# A minibinder against bacterial phosphoglycerate mutase

The starting design is a helical minibinder of 65 residues, modelled on a bacterial phosphoglycerate mutase. Every structure and every effect on binding described here is computed, not measured.

Target sequence: MRKIILLCFLFIAMATLQAQESVEKTTTYFLIRHAEKVRENPADKNPDLNERGFQRAENWEKVLQHISFDAIYSTDYKRTLNTVVPISKKLNLAPIIYNPSKVNFELFQLENLGKNVLIVGHSNTIPQFVNGLIKQQKYQEMEDDEFSHLYIVTIKGKENTDLLLYFDF

Starting binder: QSALDNATAALLSLGFDLDEVREMLREAREAGAPPEVLAVYELAERVLEDREETRAERLSDEDFR

The predicted pose of the binder on its target:
Amino acid sequence: MRKIILLCFLFIAMATLQAQESVEKTTTYFLIRHAEKVRENPADKNPDLNERGFQRAENWEKVLQHISFDAIYSTDYKRTLNTVVPISKKLNLAPIIYNPSKVNFELFQLENLGKNVLIVGHSNTIPQFVNGLIKQQKYQEMEDDEFSHLYIVTIKGKENTDLLLYFDF
Amino acid sequence: QSALDNATAALLSLGFDLDEVREMLREAREAGAPPEVLAVYELAERVLEDREETRAERLSDEDFR
């Protein structure tokens, strides 16, 4: 009882201070498709990375290593998880599993407010995720052989920017 | 983003789970907490409920490429 009352008072004081400092926080999302996958068995719905895919995963760590990520989100597939293993290990930051079909973008953004966030997914989910973050239907699905895209979405208050970069590997 | 969003993000950063936030909300209501405090706990509850939905389904029948 005393602990709860004290915590409520401390939280009210903290919330009042944050309301007085109503500074818009910047949230930055970095979004990629998984790297190259094994394709020899079309019936395999969870193929792993092929050799080039593992090399690309190492390259993504080199590209992204200077970003102070607070969170890594991945779908629960071998190819997406293994795409972020090098950077996950470098940062000691375990991926959080997400289902791209179940994302409420407003609540997702609130959960990640003020953070740098890496999101790995699929050619037919990542562009839609970007569209959800920017509230526009701007990006279409990636071509099946496209593994070089990096989407960067910066959100501050009601304003957002988006960039699409290409990292030839 | 509003002061409500900032306060909710601060509460969430403390690492409470959904059951803990629900208990805090229940206790705050019983204590007659101000509406602005209740709104923070209520929004945090919504975020954590959404998080459970977003993270609960590991694989689906979706054809992800």

Binder helices 1 and 3 lie against the target's L107, L110, E111 and L113, with the binder's R51 and R55 forming salt bridges to E111. A loop then passes target D76 and Y77, and the tail ends near target H122 and N124. Each variant is compared with the baseline, the best design up to that point. All mutations are in the binder.

## The loop and tail

Q: What does D5E + R58Y do to the starting design?

A: Predicted affinity stays about level, so the baseline stands. E5 touches target L110 as D5 did. Y58 gives up a salt bridge to target D76, but packs more widely and hydrogen-bonds to the backbone of target D76 and Y98. Gain and loss may cancel.

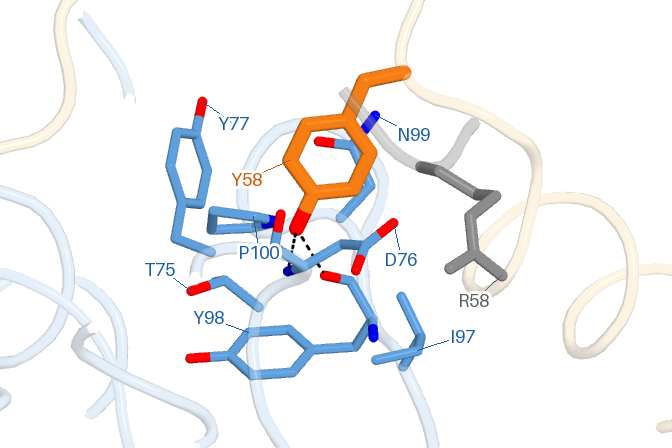
R58Y near target D76, Y77 and Y98, with the old side chain gray, the new one orange and target residues blue. These views use one predicted model apiece and draw its polar contacts as dashes; the text goes by what most predictions agree on, which may be fewer bonds.

Q: How does R65P fare at the binder's C-terminus?

A: Predicted affinity falls. R65 forms a salt bridge with target E141 and backbone hydrogen bonds to target R33, H34, S123 and N124. Of those bonds, proline keeps the ones to H34 and S123. The lost polar contacts are a plausible cost.

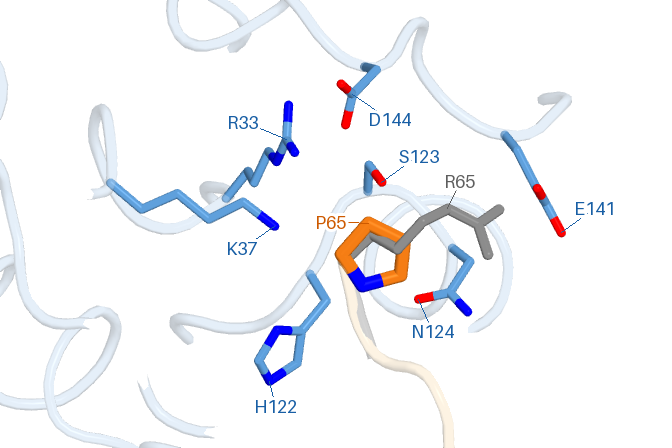
R65P with target R33, S123, N124 and E141.

Q: What about T8I + R58Y + L59F + E62T?

A: This variant is inferior by the computed score. I8 sits more firmly on target L110, and Y58 again trades the salt bridge for packing. F59 loses leucine's contact with target Y77, which T62 only grazes. No single mutation can be blamed.

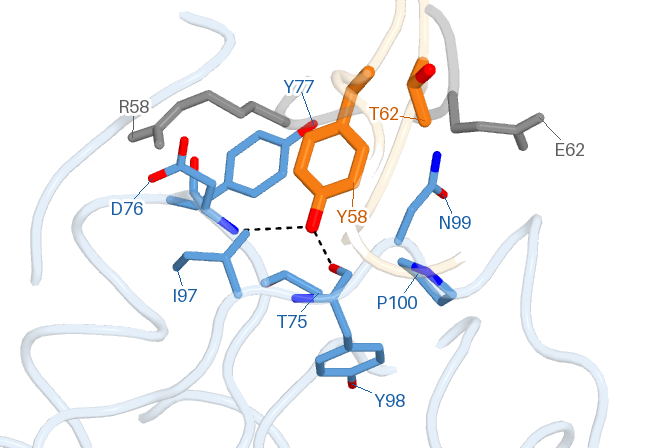
R58Y and E62T near target D76, Y77 and Y98, with the old binder laid onto the new pose.

Q: Where does Q1W + L59Y + E62R + F64N lead?

A: Predicted affinity is lower, and the pose shifts. N64 hydrogen-bonds to target Y77 but loses phenylalanine's packing on target P100 and T125. W1 drops a hydrogen bond to the target's K25 backbone, while Y59 and R62 make little or no contact.

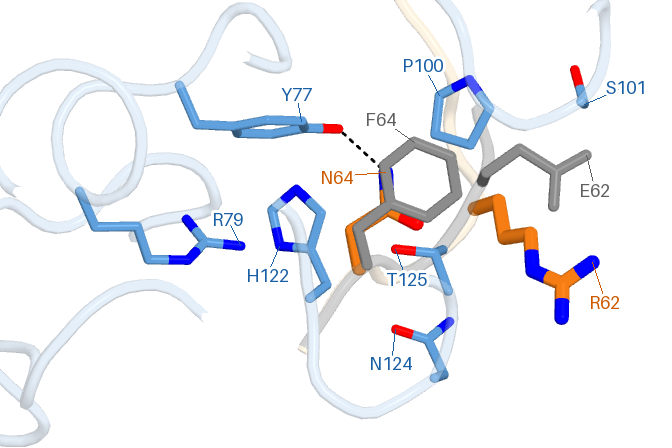
F64N and E62R near target Y77, P100, H122 and T125.

Q: What happens with D63T alone?

A: Predicted affinity falls. Both residues hydrogen-bond to target N124 through their backbone, so the local contacts do not explain the result.

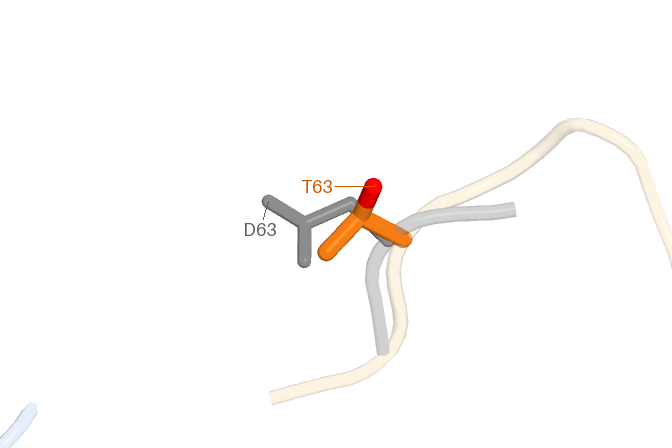
D63T, with no target residue close enough to be drawn.

## Helix 3 and the N-terminus

Q: How does the design respond to L43F + R51K?

A: Predicted affinity falls sharply. F43 still packs on target L110, and K51 keeps the salt bridge to target E111. Elsewhere, binder T54 loses its backbone hydrogen bond to target N99, and binder Q1 loses packing. A bulkier ring or a shorter basic side chain may seat the helix differently.

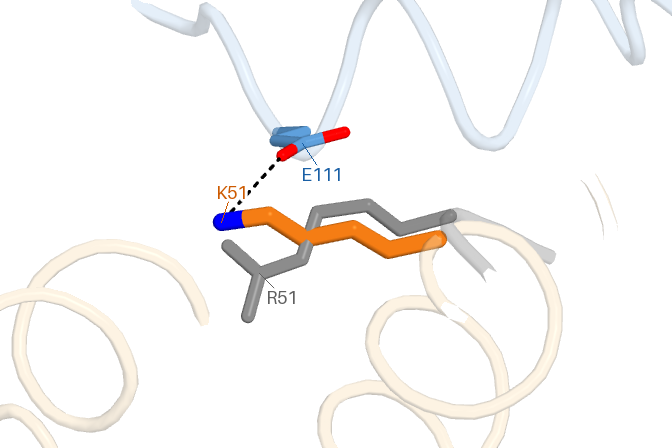
R51K beside target E111.

Q: And the one added methyl group of S2T?

A: Predicted affinity rises, and S2T enters the baseline. Serine only brushes target S22, whereas threonine packs on both S22 and E24. Binder Q1 loses some contacts, but binder N6 gains one with target K25. The branched side chain probably fills this spot more snugly.

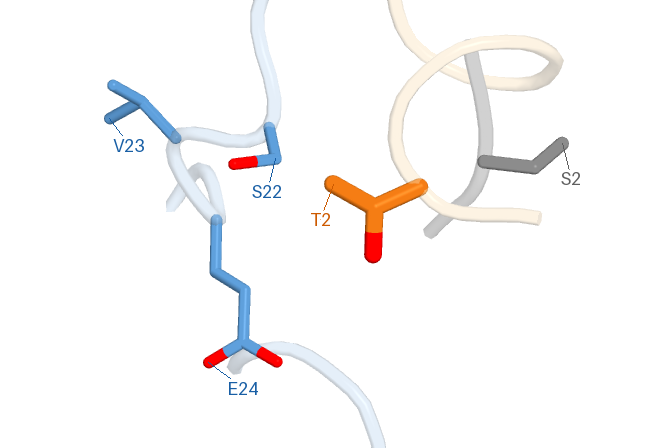
S2T against target S22, V23 and E24.

## The tail and the helical faces

Q: What comes of A7Q + V37L + F64I + R65P?

A: Predicted affinity is lower than the new baseline's. Q7 and L37 loosen contacts with the target's N-terminal stretch. I64 does not reach target P100 or T125, P65 lacks the salt bridge to target E141, and binder D63 loses its hydrogen bond to target N124. Any of these could contribute.

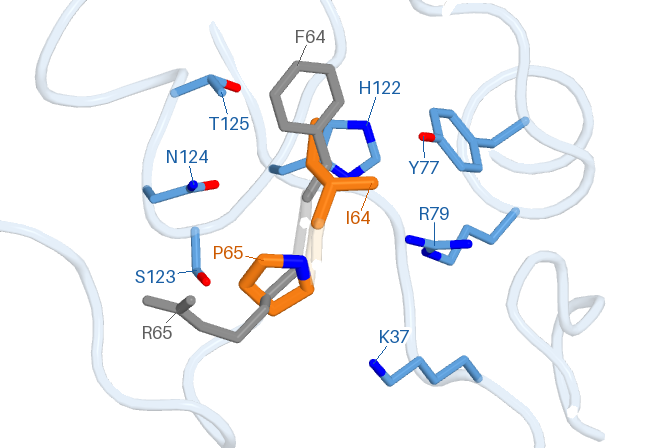
R65P and F64I near target Y77, H122, N124 and T125.

Q: How does E27D + E57V + F64K + R65K compare?

A: It is inferior by the computed score, with a shifted pose. V57 removes a negative charge near target D76, which should be welcome, and D27 moves from target I4 to L6. However, K64 loses target P100, and K65, though still positive, does not form the salt bridge to target E141.

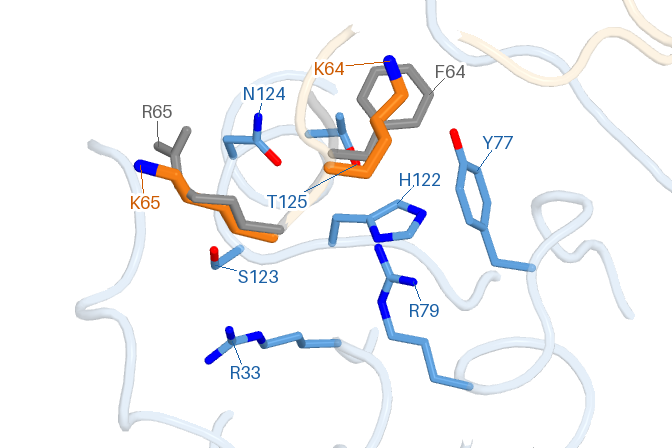
R65K and F64K near target R33, Y77, H122 and N124.

Q: What is the effect of D5F + E23R + Y41A + L43M?

A: Predicted affinity falls, and the binder shifts. F5 and M43 touch target L110 just as the old residues did, R23 has no lasting contact, and A41 meets target F9 where tyrosine met I12. The larger side chains beside L110 find no new partners.

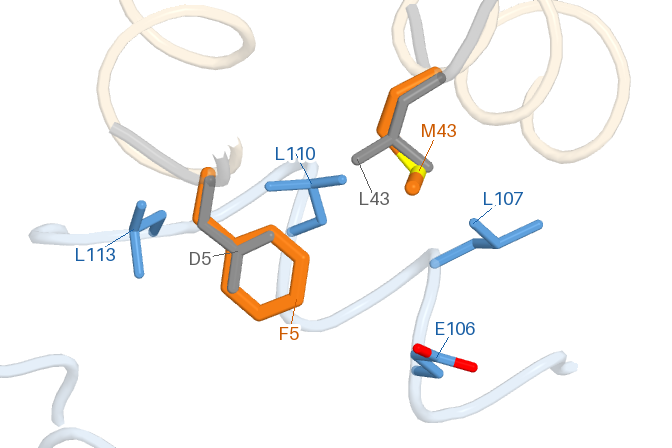
D5F and L43M around target E106, L107, L110 and L113.

Q: What follows from T2D + E27V + L43Q + V47I?

A: Predicted affinity is lower. D2 puts a negative charge beside target E24, and Q43 sets a polar amide against the hydrophobic target L110. Either is a reasonable suspect. I47 keeps valine's contacts, while V27 hardly reaches the target.

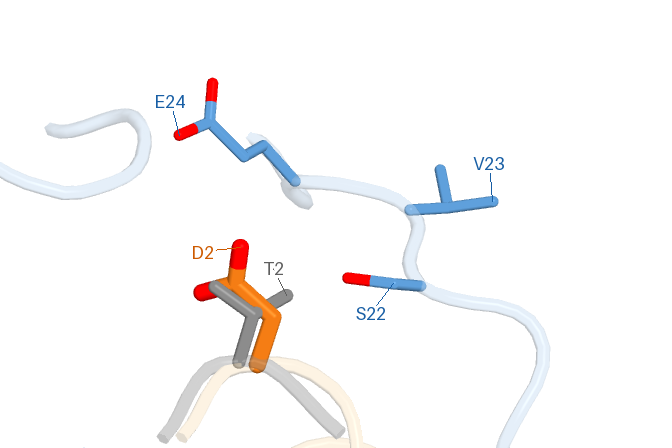
T2D beside target S22, V23 and E24.

Q: How does A10M + E27K + L43E + R51E turn out?

A: Predicted affinity falls steeply, and the model cannot place the binder reliably, so there are no new contacts to read. In the old pose, E43 would put a charge against target L110, and E51 would repel target E111 where arginine attracted it. Those explanations remain inferences.

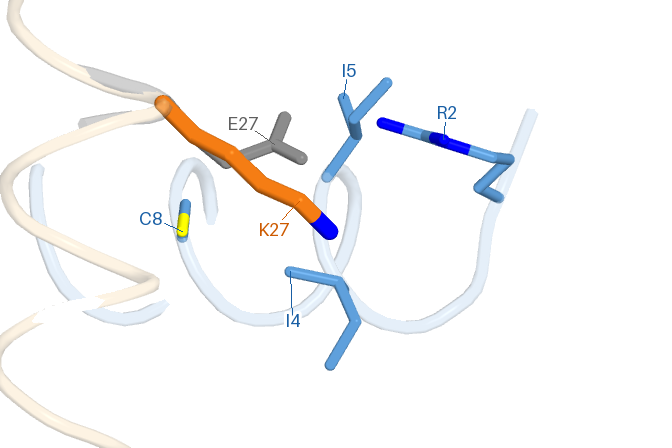
E27K near target R2, I4, I5 and C8, with the variant laid onto the earlier design's pose.

## The loop, the tail and the helices before them

Q: What does R65P do by itself now that the baseline carries T2?

A: Predicted affinity is again lower. The salt bridge to target E141 and the hydrogen bond to target R33 disappear as before. The pose also shifts, and binder T2 loses its packing on target S22.

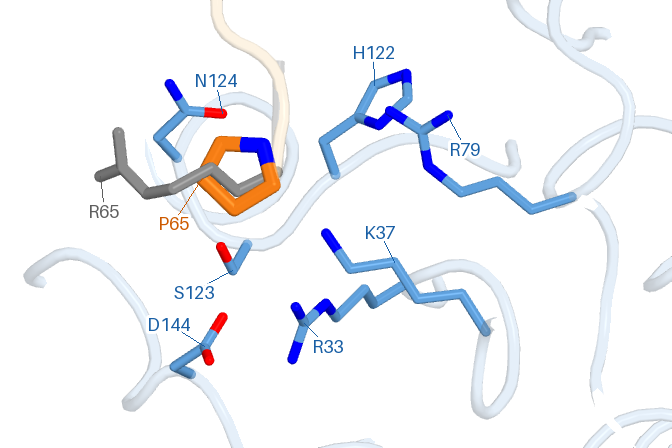
R65P near target R33, H122, S123 and N124.

Q: What about M24Q + L59Y?

A: Predicted affinity hardly moves, and the baseline is kept. Q24 touches target L6 where methionine touched C8. L59 has no stable contact in this baseline, and Y59 only skims target Y77 and N99, so little is gained or lost.

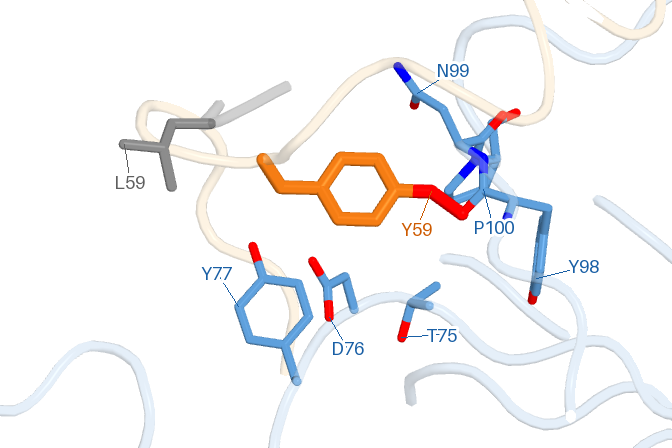
L59Y near target D76, Y77, Y98 and N99.

Q: How does D50H + R65P fare?

A: Predicted affinity rises, and both mutations are carried forward. D50 touches only target L107. The histidine ring packs on target V103, N104, L107 and F108 and hydrogen-bonds to the N104 backbone, suiting a largely hydrophobic patch with a polar edge. P65 bonds through its backbone to target H34 and H122. Since R65P alone lowers predicted affinity on the same baseline, D50H is the likely source of the gain, though it is never tested alone.

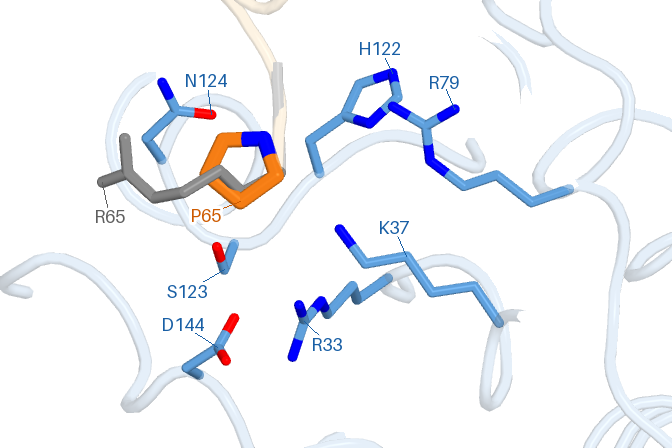
R65P near target R33, H122, S123 and N124.

Q: What happens with D5Y + E27L?

A: The computed score is about even, so neither is adopted. Y5 keeps the contact with target L110 and adds a hydrogen bond to target E106, while L27 touches target L6 as glutamate did. An extra hydrogen bond need not pay, perhaps because water serves the same groups equally well.

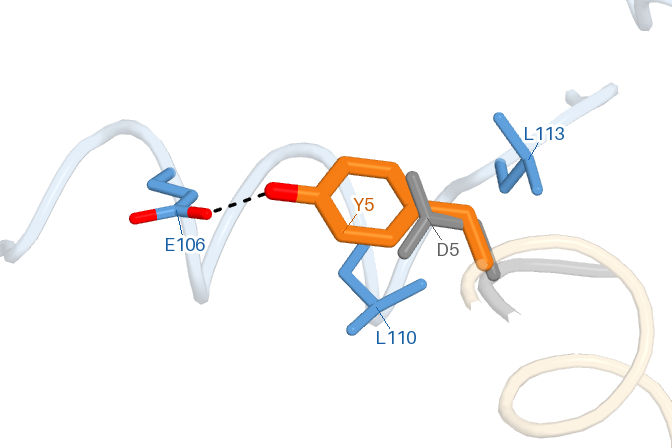
D5Y beside target E106, L110 and L113.

Q: Where does E23I + T54V + E57S + L59Y take the design?

A: Predicted affinity is higher, and all four join the baseline. V54 replaces a hydroxyl with a methyl, keeps the backbone hydrogen bond to target N99, and extends its packing from target K102 to Y98 and V103. S57 removes an acid near target D76 and rests on N99 and K102.

Y59 now packs on target T75, D76, Y77 and N99, with hydrogen bonds to the backbone of D76 and Y98. I23 makes no lasting contact. The credit cannot be divided, but Y59's weak contacts in earlier variants suggest that it depends on its surroundings.

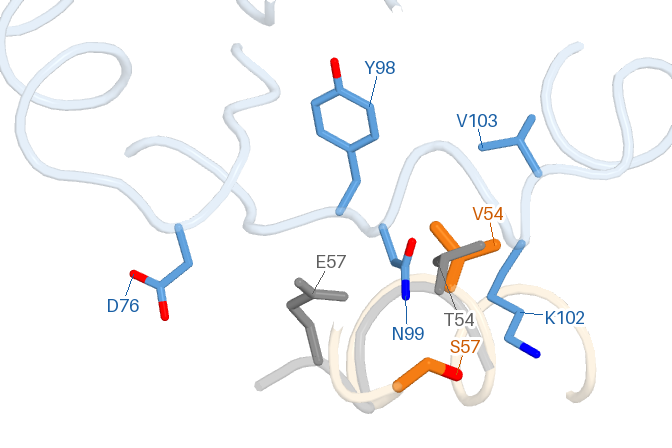
T54V and E57S near target Y98, N99, K102 and V103.

## Both ends of the interface

Q: What is the result of T2Y + L43F?

A: Predicted affinity is far lower. Y2 hydrogen-bonds to target E24 and reaches target G157, but leaves S22. F43 still packs on target L110, so the contacts do not explain so large a drop. Both variants containing L43F fall heavily, which casts suspicion on the ring without isolating it.

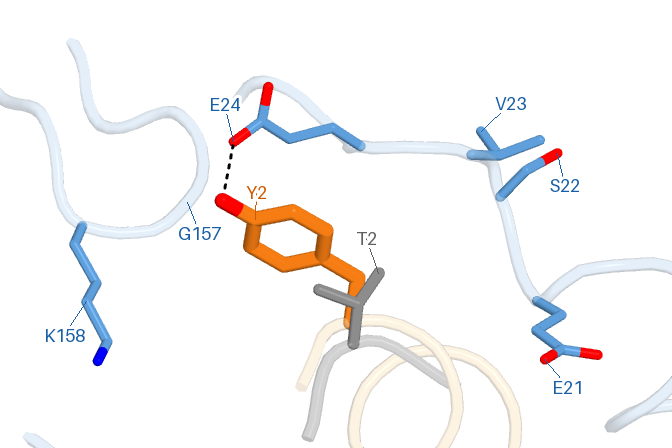
T2Y near target S22, E24 and G157.

Q: And R58F + F64L?

A: Predicted affinity is roughly unchanged, leaving the baseline in place. F58 loses a backbone hydrogen bond to target N99 and only grazes D76. L64 keeps target Y77 and H122 but not P100 or T125. Those two contacts therefore appear dispensable here, so their loss need not explain the earlier declines.

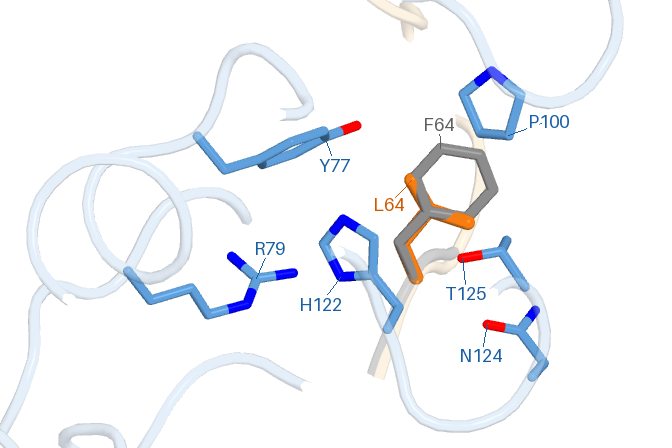
F64L near target Y77, P100, H122 and T125.

## What this target wants

The best design carries S2T + E23I + D50H + T54V + E57S + L59Y + R65P. Its predicted affinity is far higher than that of the start, and its interface is modelled with confidence.

Final binder: QTALDNATAALLSLGFDLDEVRIMLREAREAGAPPEVLAVYELAERVLEHREEVRASRYSDEDFP

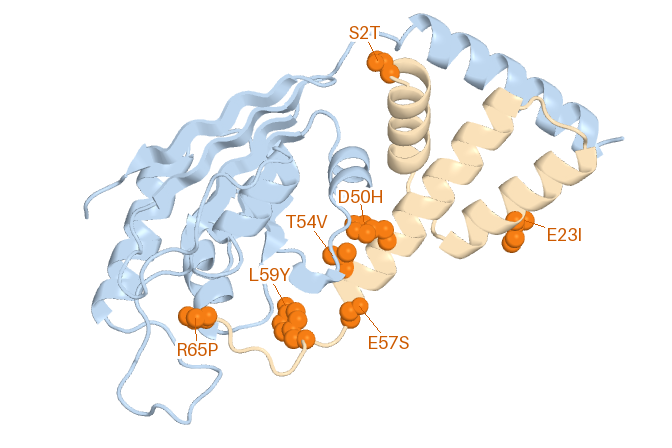
The whole final complex, with the target pale blue, the binder pale orange and side chains that differ from the start as orange spheres.

The predictions favor a helix 3 that sets aliphatic L43 and V47 against target L110, with R51 and R55 pairing with target E111. Along that helix, they favor histidine at 50 against target V103 to F108, and valine at 54, whose backbone bonds to target N99. In the loop, the favored combination has small, neutral S57 and a Y59 that reaches the target's D76 and Y98 backbone.

At the ends, the predictions favor threonine at 2 against target S22 and E24, and a hydrophobic residue at 64 against target Y77 and H122, either phenylalanine or possibly leucine. Proline at 65 survives alongside H50, but on its own is predicted to be inferior to arginine.

The models argue against D63T and, on evidence from combined mutations, against acids facing target E24 or E111, a bulky ring at 2, and replacing L43, especially with phenylalanine or glutamate.